The target is diadenosine tetraphosphate hydrolase from Corynebacterium.

Target sequence: MSSVFTKIINGELPARFVYRDEKCVAFLSIEPLRYGHTLVVPVQEVDKWTDLDPETWAHLNAIAQEIGGAISTAFDTPRAGYIIAGFDVPHTHIHLFPAEKMEDYDFTKAFAADATDPAAMDEAAARIRQHLGTDEEGYRS

Starting minibinder sequence: MEYVLVFKPLKGGYVLVYLYDLETGEIEAFIGSYSVEEAKRYAERLAREIDNPRVRRYLEALAEAPEGATAEEFAEYARRAFEEIFR

Co-folded model of the target and the binder:
């Protein structure tokens, strides 16, 4: 049974992509800590990041570094947060989000899934894409 | 495939999108909030890949929803298609 993230990768479920290549995708979290909260997800469906093959892990983090830079710039924050948790979906994913203070890392304060403003979500994705030079499907031209 | 997308209207031409399990009759997951036009595009694309004829028929109906439908109009259209096909 494939994960929700694999269904998103395969186009079976919609998401707001900001990056895509043959090894990974990145799309907005539907329960963001702040607008701009992005998940970086390997195409390889592996539960624990400690079980990823080394080349996939290295690529995932190279992309996360670039996206994190785009996020902090796009949202004018001093940092981008980086968390791997992995208890909700058994498919490795890196959380990247705009961060100004330690309180921004508190998942208990994330937006509920149906509490976000979809226009703000659209704008956040567009802003990150602009800094990455990617299209609405996440591809670089 | 035993899952389908179902919808609730929001303001500004957006819908809440849920994954509904046809076998259990329960919402399996919240998928996100998307424009009516995005929902129609996903339905059209997925209909070409679905093997289950009733699920495909439902997706085709969603893709054929009237142009320019409001979120409320689309959600009602989808609800009626769901009841017709899966009742």
């Amino acid at each position: 049974m494939s994960s929700v993230f694999t269904k998103i990768i395969n186009g079976e479920l919609p998401a707001r992509f900001v990056y895509r290549d043959e090894k990974c995708v990145a799309f907005l979290s539907i329960e963001p800590l702040r607008y701009g909260h992005t998940l970086v997800v390997p195409v390889q469906e592996v539960d624990k990041w400690t079980d990823l093959d080394p080349e996939t892990w290295a690529h995932l983090n190279a992309i996360a570094q670039e996206i994190g830079g785009a996020i902090s710039t796009a949202f004018d924050t001093p940092r981008a947060g980086y968390i791997i948790a992995g208890f909700d979906v058994p498919h490795t994913h890196i959380h990247l989000f705009p961060a100004e203070k330690m309180e921004d890392y508190d998942f208990t304060k994330a937006f509920a899934a149906d509490a976000t403003d979809p226009a703000a979500m659209d704008e956040a994705a567009a802003r990150i894409r602009q800094h990455l030079g990617t299209d609405e499907e996440g591809y670089r031209s | 495939m035993e899952y389908v997308l179902v919808f609730k209207p929001l303001k500004g031409g957006y819908v809440l999108v849920y994954l509904y399990d046809l076998e259990t009759g329960e919402i399996e997951a919240f998928i996100g909030s998307y424009s009516v036009e995005e929902a129609k595009r996903y339905a059209e694309r997925l209909a070409r890949e679905i093997d289950n004829p009733r699920v495909r028929r439902y997706l085709e109906a969603l893709a054929e929803a009237p142009e320019g439908a409001t979120a409320e109009e689309f959600a009602e259209y989808a609800r009626r298609a769901f009841e017709e096909i899966f009742r």

Every structure and binding outcome described here is a computational prediction, not a measurement.

The Tyr14Trp mutant of the binder is predicted to bind far less tightly than the starting design. The original tyrosine, on strand 2, rests against target Pro118 and hydrogen-bonds to target Asp122. Tryptophan is bulkier and lacks the hydroxyl, but the mutant cannot be placed reliably on the target, so the cause is uncertain. The starting sequence remains the working design.

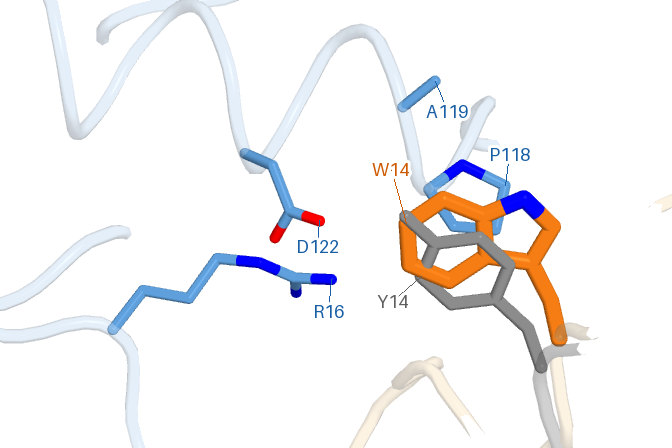
Tyr14Trp near target Arg16, Pro118, Ala119 and Asp122, with the old side chain in gray, the new one in orange and target residues in blue. Here and below, any dashes link polar atoms that lie close in one sampled model; the text goes by what most predictions agree on, which may be fewer bonds.

Tyr42Trp, in binder helix 1, strengthens predicted binding. Tyrosine lies against target Leu13 and Pro14. Tryptophan keeps both contacts, reaches target Glu12 and hydrogen-bonds to the backbone of target Gly11. The indole probably suits this loop because it offers a broad surface and an NH donor together. The mutation is carried forward.

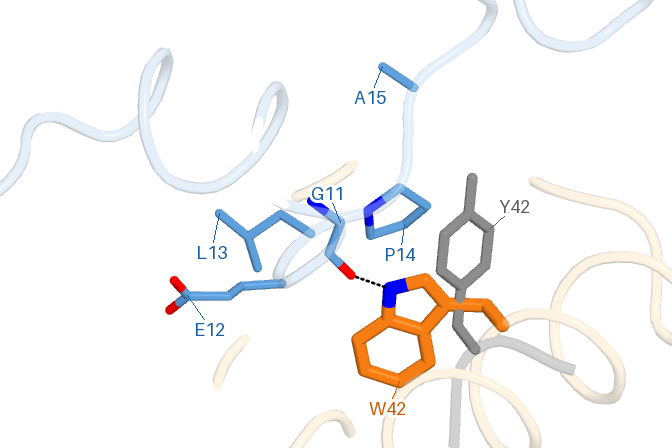
Tyr42Trp beside the target loop from Gly11 to Ala15.

Tyr14Phe leaves the design a far weaker binder in the prediction. Phenylalanine still meets target Pro118, but loses the contact with Ala119 and the hydrogen bond to Asp122 on the same target helix. Since only a hydroxyl is removed, its bond to the carboxylate appears to be an important anchor. The binder keeps Tyr14.

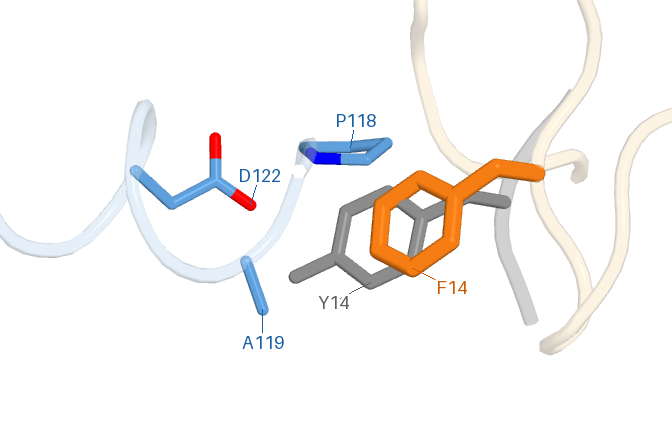
Tyr14Phe with target Pro118, Ala119 and Asp122.

The Glu38His mutant is predicted to bind far more tightly than the working design. The glutamate, on helix 1, has no consistent partner, whereas histidine hydrogen-bonds to the backbone of target Ala15. In the starting design the glutamate also lies near target Asp122, so relief of charge repulsion may contribute. His38 joins Trp42 in the working design.

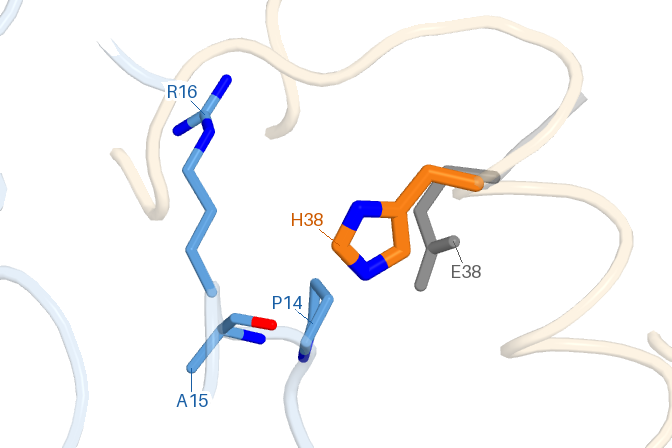
Glu38His with target Pro14, Ala15 and Arg16.

Trp42Glu in the binder greatly weakens predicted binding. Tryptophan bonds to the backbone of target Gly11 and covers target Glu12 and Pro14, while the mutant yields no dependable bound arrangement. Plausibly, a carboxylate replaces neither the ring surface nor the donor, and is unwelcome beside the target's glutamate. The binder retains Trp42.

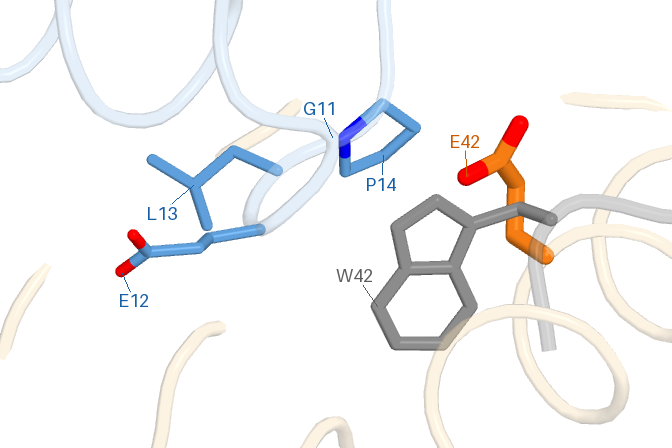
Trp42Glu with target Gly11, Glu12, Leu13 and Pro14.

Tyr34Pro makes for a far weaker predicted binder. On strand 3, tyrosine lies along target Pro14, Ala15 and Arg16 and hydrogen-bonds to the backbone of that Pro14. The mutant's placement is too uncertain to read contacts from. Proline has no backbone NH and restricts the chain, so it may distort the strand. The mutation is dropped.

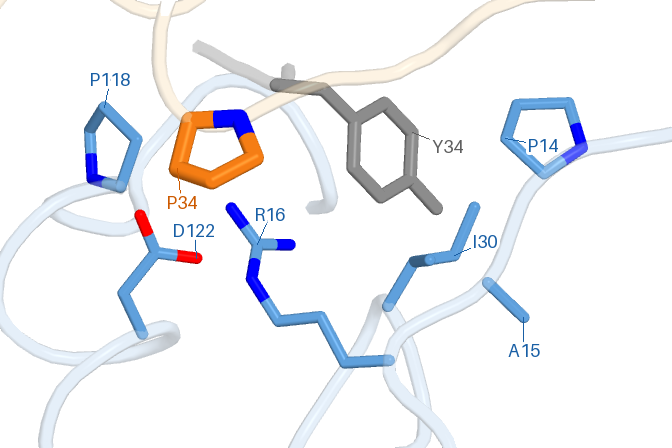
Tyr34Pro laid onto the earlier design's pose, with target Pro14, Ala15, Arg16, Ile30, Pro118 and Asp122.

The Tyr58Phe mutant is expected to bind less tightly than the working design. Neither ring at this helix 2 position makes lasting contact with the target, so the contacts do not explain the loss. An effect on the binder's own fold is possible. Tyr58 stays in the binder.

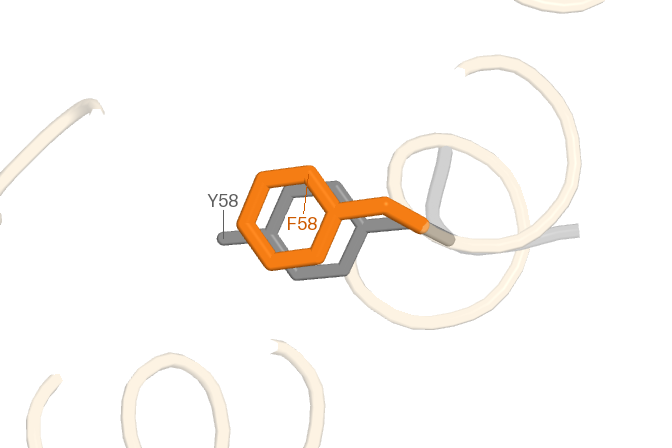
Tyr58Phe, with no target residue near enough to be drawn.

Phe30Tyr, on binder strand 3, leaves predicted binding about as it is. Both rings sit against target Ala113 and Asp114, and tyrosine adds a hydrogen bond to the backbone of that alanine. The new bond may only repay the cost of taking the hydroxyl out of water. The working design keeps Phe30.

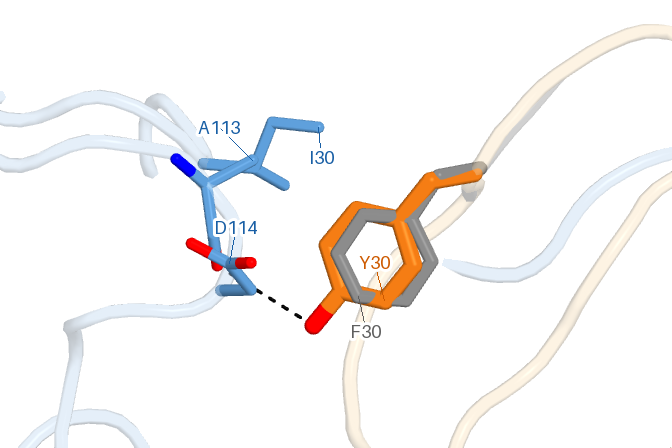
Phe30Tyr with target Ile30, Ala113 and Asp114.

Trp42Val leaves the binder weaker, as modelled. Valine touches target Leu13 and Pro14 but gives up the bond to target Gly11 and the contact with target Glu12. Elsewhere, binder Leu5 loses target Pro14 and binder Arg45 loses its salt bridge to target Glu137, although binder Tyr14 gains packing against target Asp122. A small hydrophobic group seems unable to span this loop, and the mutation is set aside.

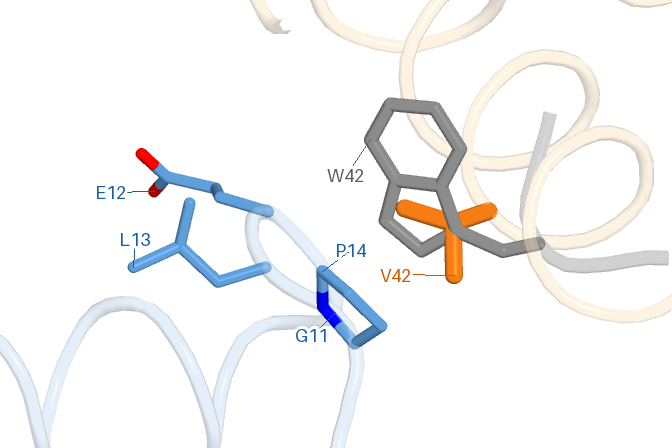
Trp42Val beside the target loop from Gly11 to Pro14.

The Tyr34Val mutant is computed to bind less tightly than the working design. Valine holds on to target Pro14 but loses the backbone hydrogen bond and the contacts with target Ala15 and Arg16. Binder Tyr14 again settles against target Asp122. The short side chain may cover too little of the loop, and it is not adopted.

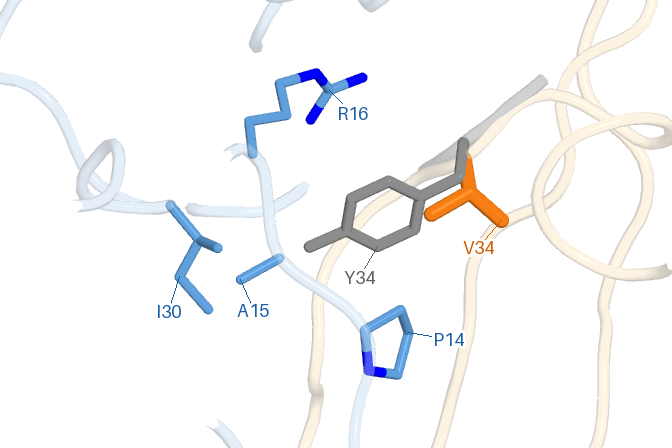
Tyr34Val with target Pro14, Ala15, Arg16 and Ile30.

Tyr34Leu in the binder leaves predicted binding essentially unchanged. Like valine, leucine contacts only target Pro14, with the same added packing of binder Tyr14 against target Asp122. The contacts therefore do not separate the two mutants. Tyrosine's hydrogen bond appears dispensable, and leucine's longer reach may supply coverage that valine cannot. The working design keeps Tyr34.

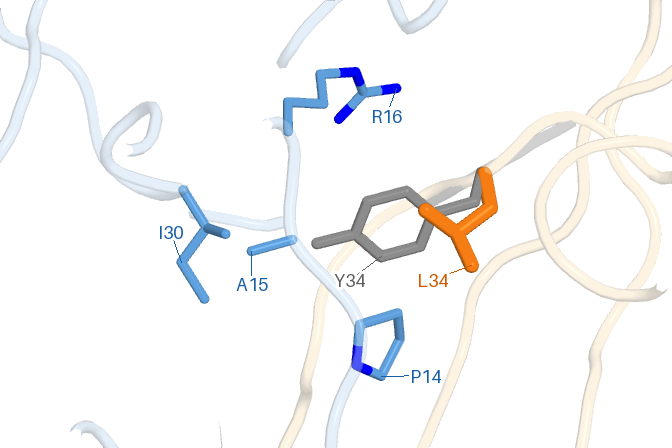
Tyr34Leu with target Pro14, Ala15, Arg16 and Ile30.

Arg45Tyr gives a weaker predicted binder. Arginine extends from helix 1 to lie against target Glu137 and form a salt bridge with it, while tyrosine meets target Gly11 instead. A neutral ring against glycine apparently does not make up for the lost charge pair. The binder retains Arg45.

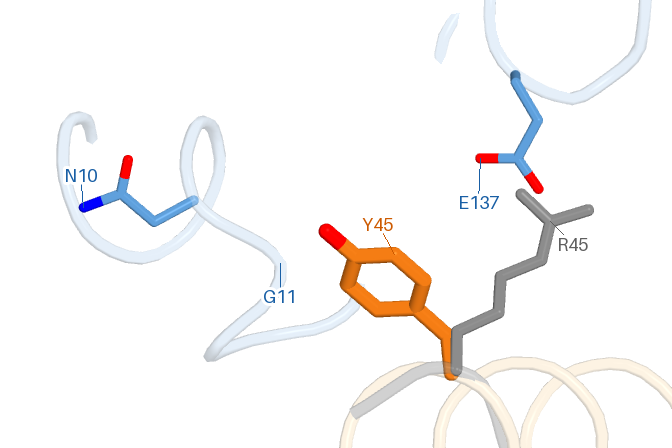
Arg45Tyr with target Asn10, Gly11 and Glu137.

The Arg41Gln mutant is predicted to bind about as tightly as the working design. This helix 1 arginine forms a salt bridge with target Glu136, which glutamine only grazes, and binder Tyr14 picks up packing against target Asp122. Either that gain compensates or the bridge is worth little, as is common when water competes for charged groups. Arg41 stays in the binder.

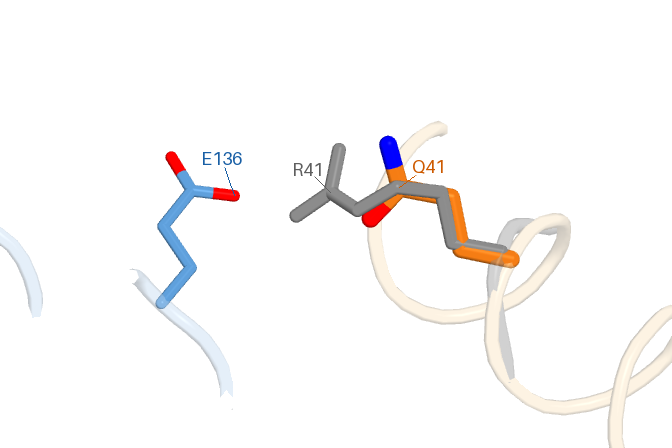
Arg41Gln with target Glu136.

Ala39Ile, in binder helix 1, strengthens modelled binding. Alanine makes no persistent contact with the target, but isoleucine reaches target Pro14. The larger hydrophobic group probably fills space beside the proline ring, which several other binder side chains already surround. Ile39 is carried forward with His38 and Trp42 in the working design.

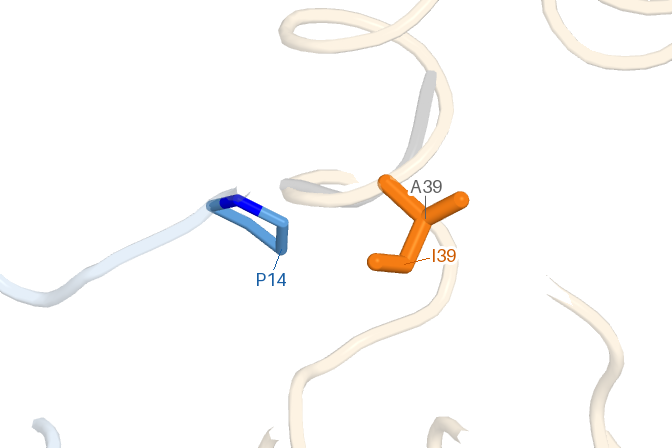
Ala39Ile with target Pro14.

Leu46Met leaves the design a weaker binder by prediction. Both side chains lean from helix 1 onto target Glu12, so the contacts offer no clear reason. Methionine is more flexible and may cost more to hold in place. The binder keeps Leu46.

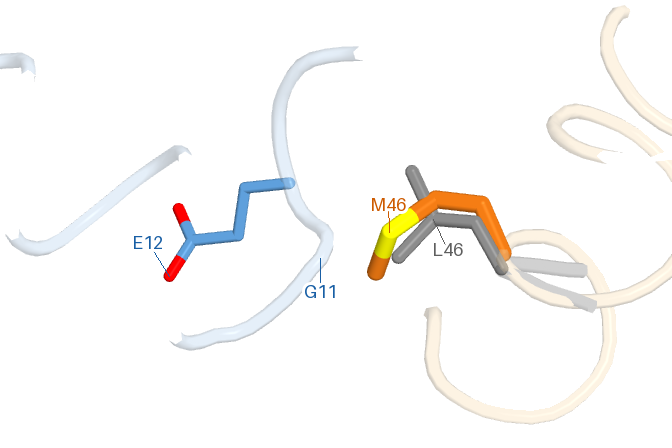
Leu46Met with target Gly11 and Glu12.

The Ile39Leu mutant is expected to bind less tightly than the working design. Leucine meets target Pro14 as isoleucine does, but binder Leu5 loses its contact with that proline. The two isomers are the same size, which suggests that moving the branch disturbs the neighboring fit. The mutation is not kept.

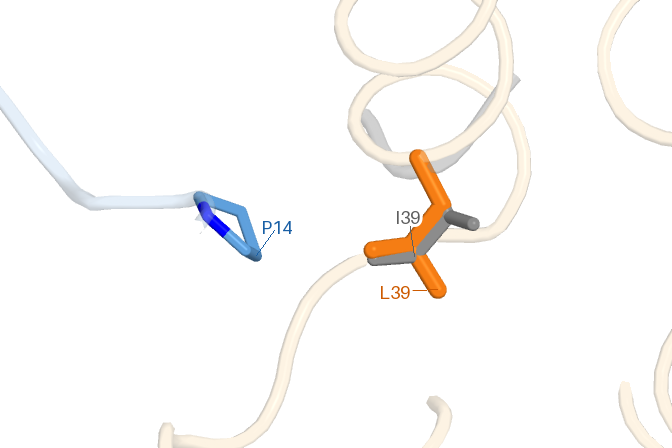
Ile39Leu with target Pro14.

Ile39Trp in the binder weakens predicted binding. Tryptophan still touches target Pro14, but the interface shifts around it. Binder Leu16 gains contact with target Asp114, and binder Trp42 gains a hydrogen bond to the backbone of target Glu12 while losing target Leu13. Binder Leu5 parts from target Pro14, and binder His38 loses its bond to target Ala15. The large ring seems to displace useful contacts, and the working design is unchanged.

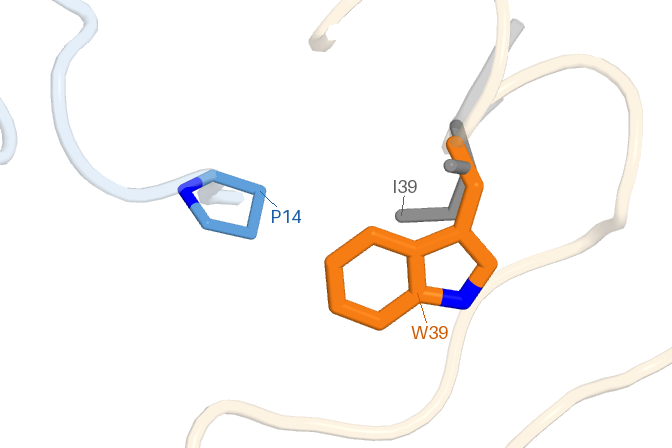
Ile39Trp with target Pro14.

Ile39Tyr makes the binder weaker in the prediction. Although larger than isoleucine, tyrosine only brushes target Pro14, and binder Leu5 again loses that proline. A rigid, flat ring probably fits this space poorly. The binder retains Ile39.

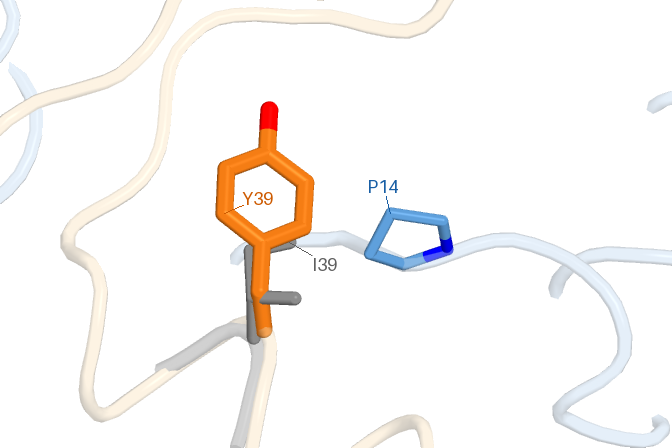
Ile39Tyr with target Pro14.

The Ile39Met mutant is computed to bind about as tightly as the working design. Methionine maintains the contact with target Pro14, though binder Tyr34 loses its hydrogen bond to that residue's backbone. Unlike leucine and the two aromatics, it leaves the contact made by binder Leu5 intact, perhaps because an unbranched chain can bend to fit. The working design keeps Ile39.

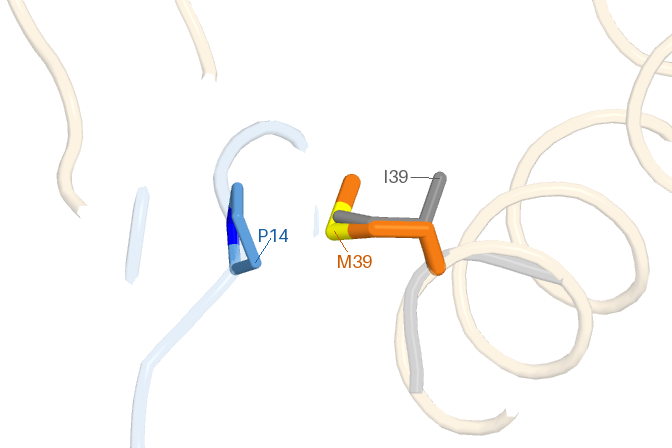
Ile39Met with target Pro14.

The best design of the series carries Glu38His, Ala39Ile and Tyr42Trp, and is predicted to bind far more tightly than the start, with a confidently modelled interface.

Final sequence: MEYVLVFKPLKGGYVLVYLYDLETGEIEAFIGSYSVEHIKRWAERLAREIDNPRVRRYLEALAEAPEGATAEEFAEYARRAFEEIFR

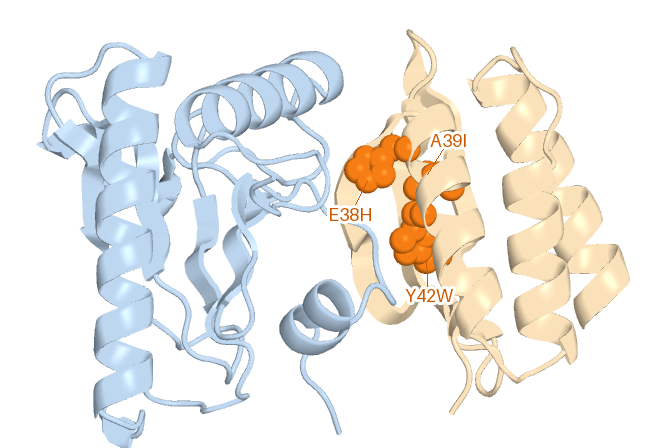
The whole final complex, with the target in pale blue, the binder in pale orange and the side chains from Glu38His, Ala39Ile and Tyr42Trp as orange spheres.

The predictions favor a binder that encloses the target loop from Gly11 to Arg16, surrounding its Pro14 with binder Leu5, Ile31, Tyr34, Ile39 and Trp42. Binder position 42 does best with tryptophan, which combines broad coverage with a hydrogen bond to the target backbone, and position 38 with histidine, which also bonds to that backbone. Position 39 suits isoleucine or methionine, which reach the proline without dislodging binder Leu5, and position 34 accepts tyrosine or leucine. Beyond this loop, the predictions favor binder Tyr14 with its hydroxyl on target Asp122, and binder Arg45 paired with target Glu137. The salt bridge from binder position 41 and an extra hydroxyl at position 30 appear to matter little.

The computed results argue most strongly against acidic side chains at binder positions 38 and 42, proline at 34, and phenylalanine or tryptophan at 14. They also disfavor valine at 34 or 42, leucine or large aromatics at 39, tyrosine at 45 and, for reasons the contacts do not reveal, methionine at 46 and phenylalanine at 58.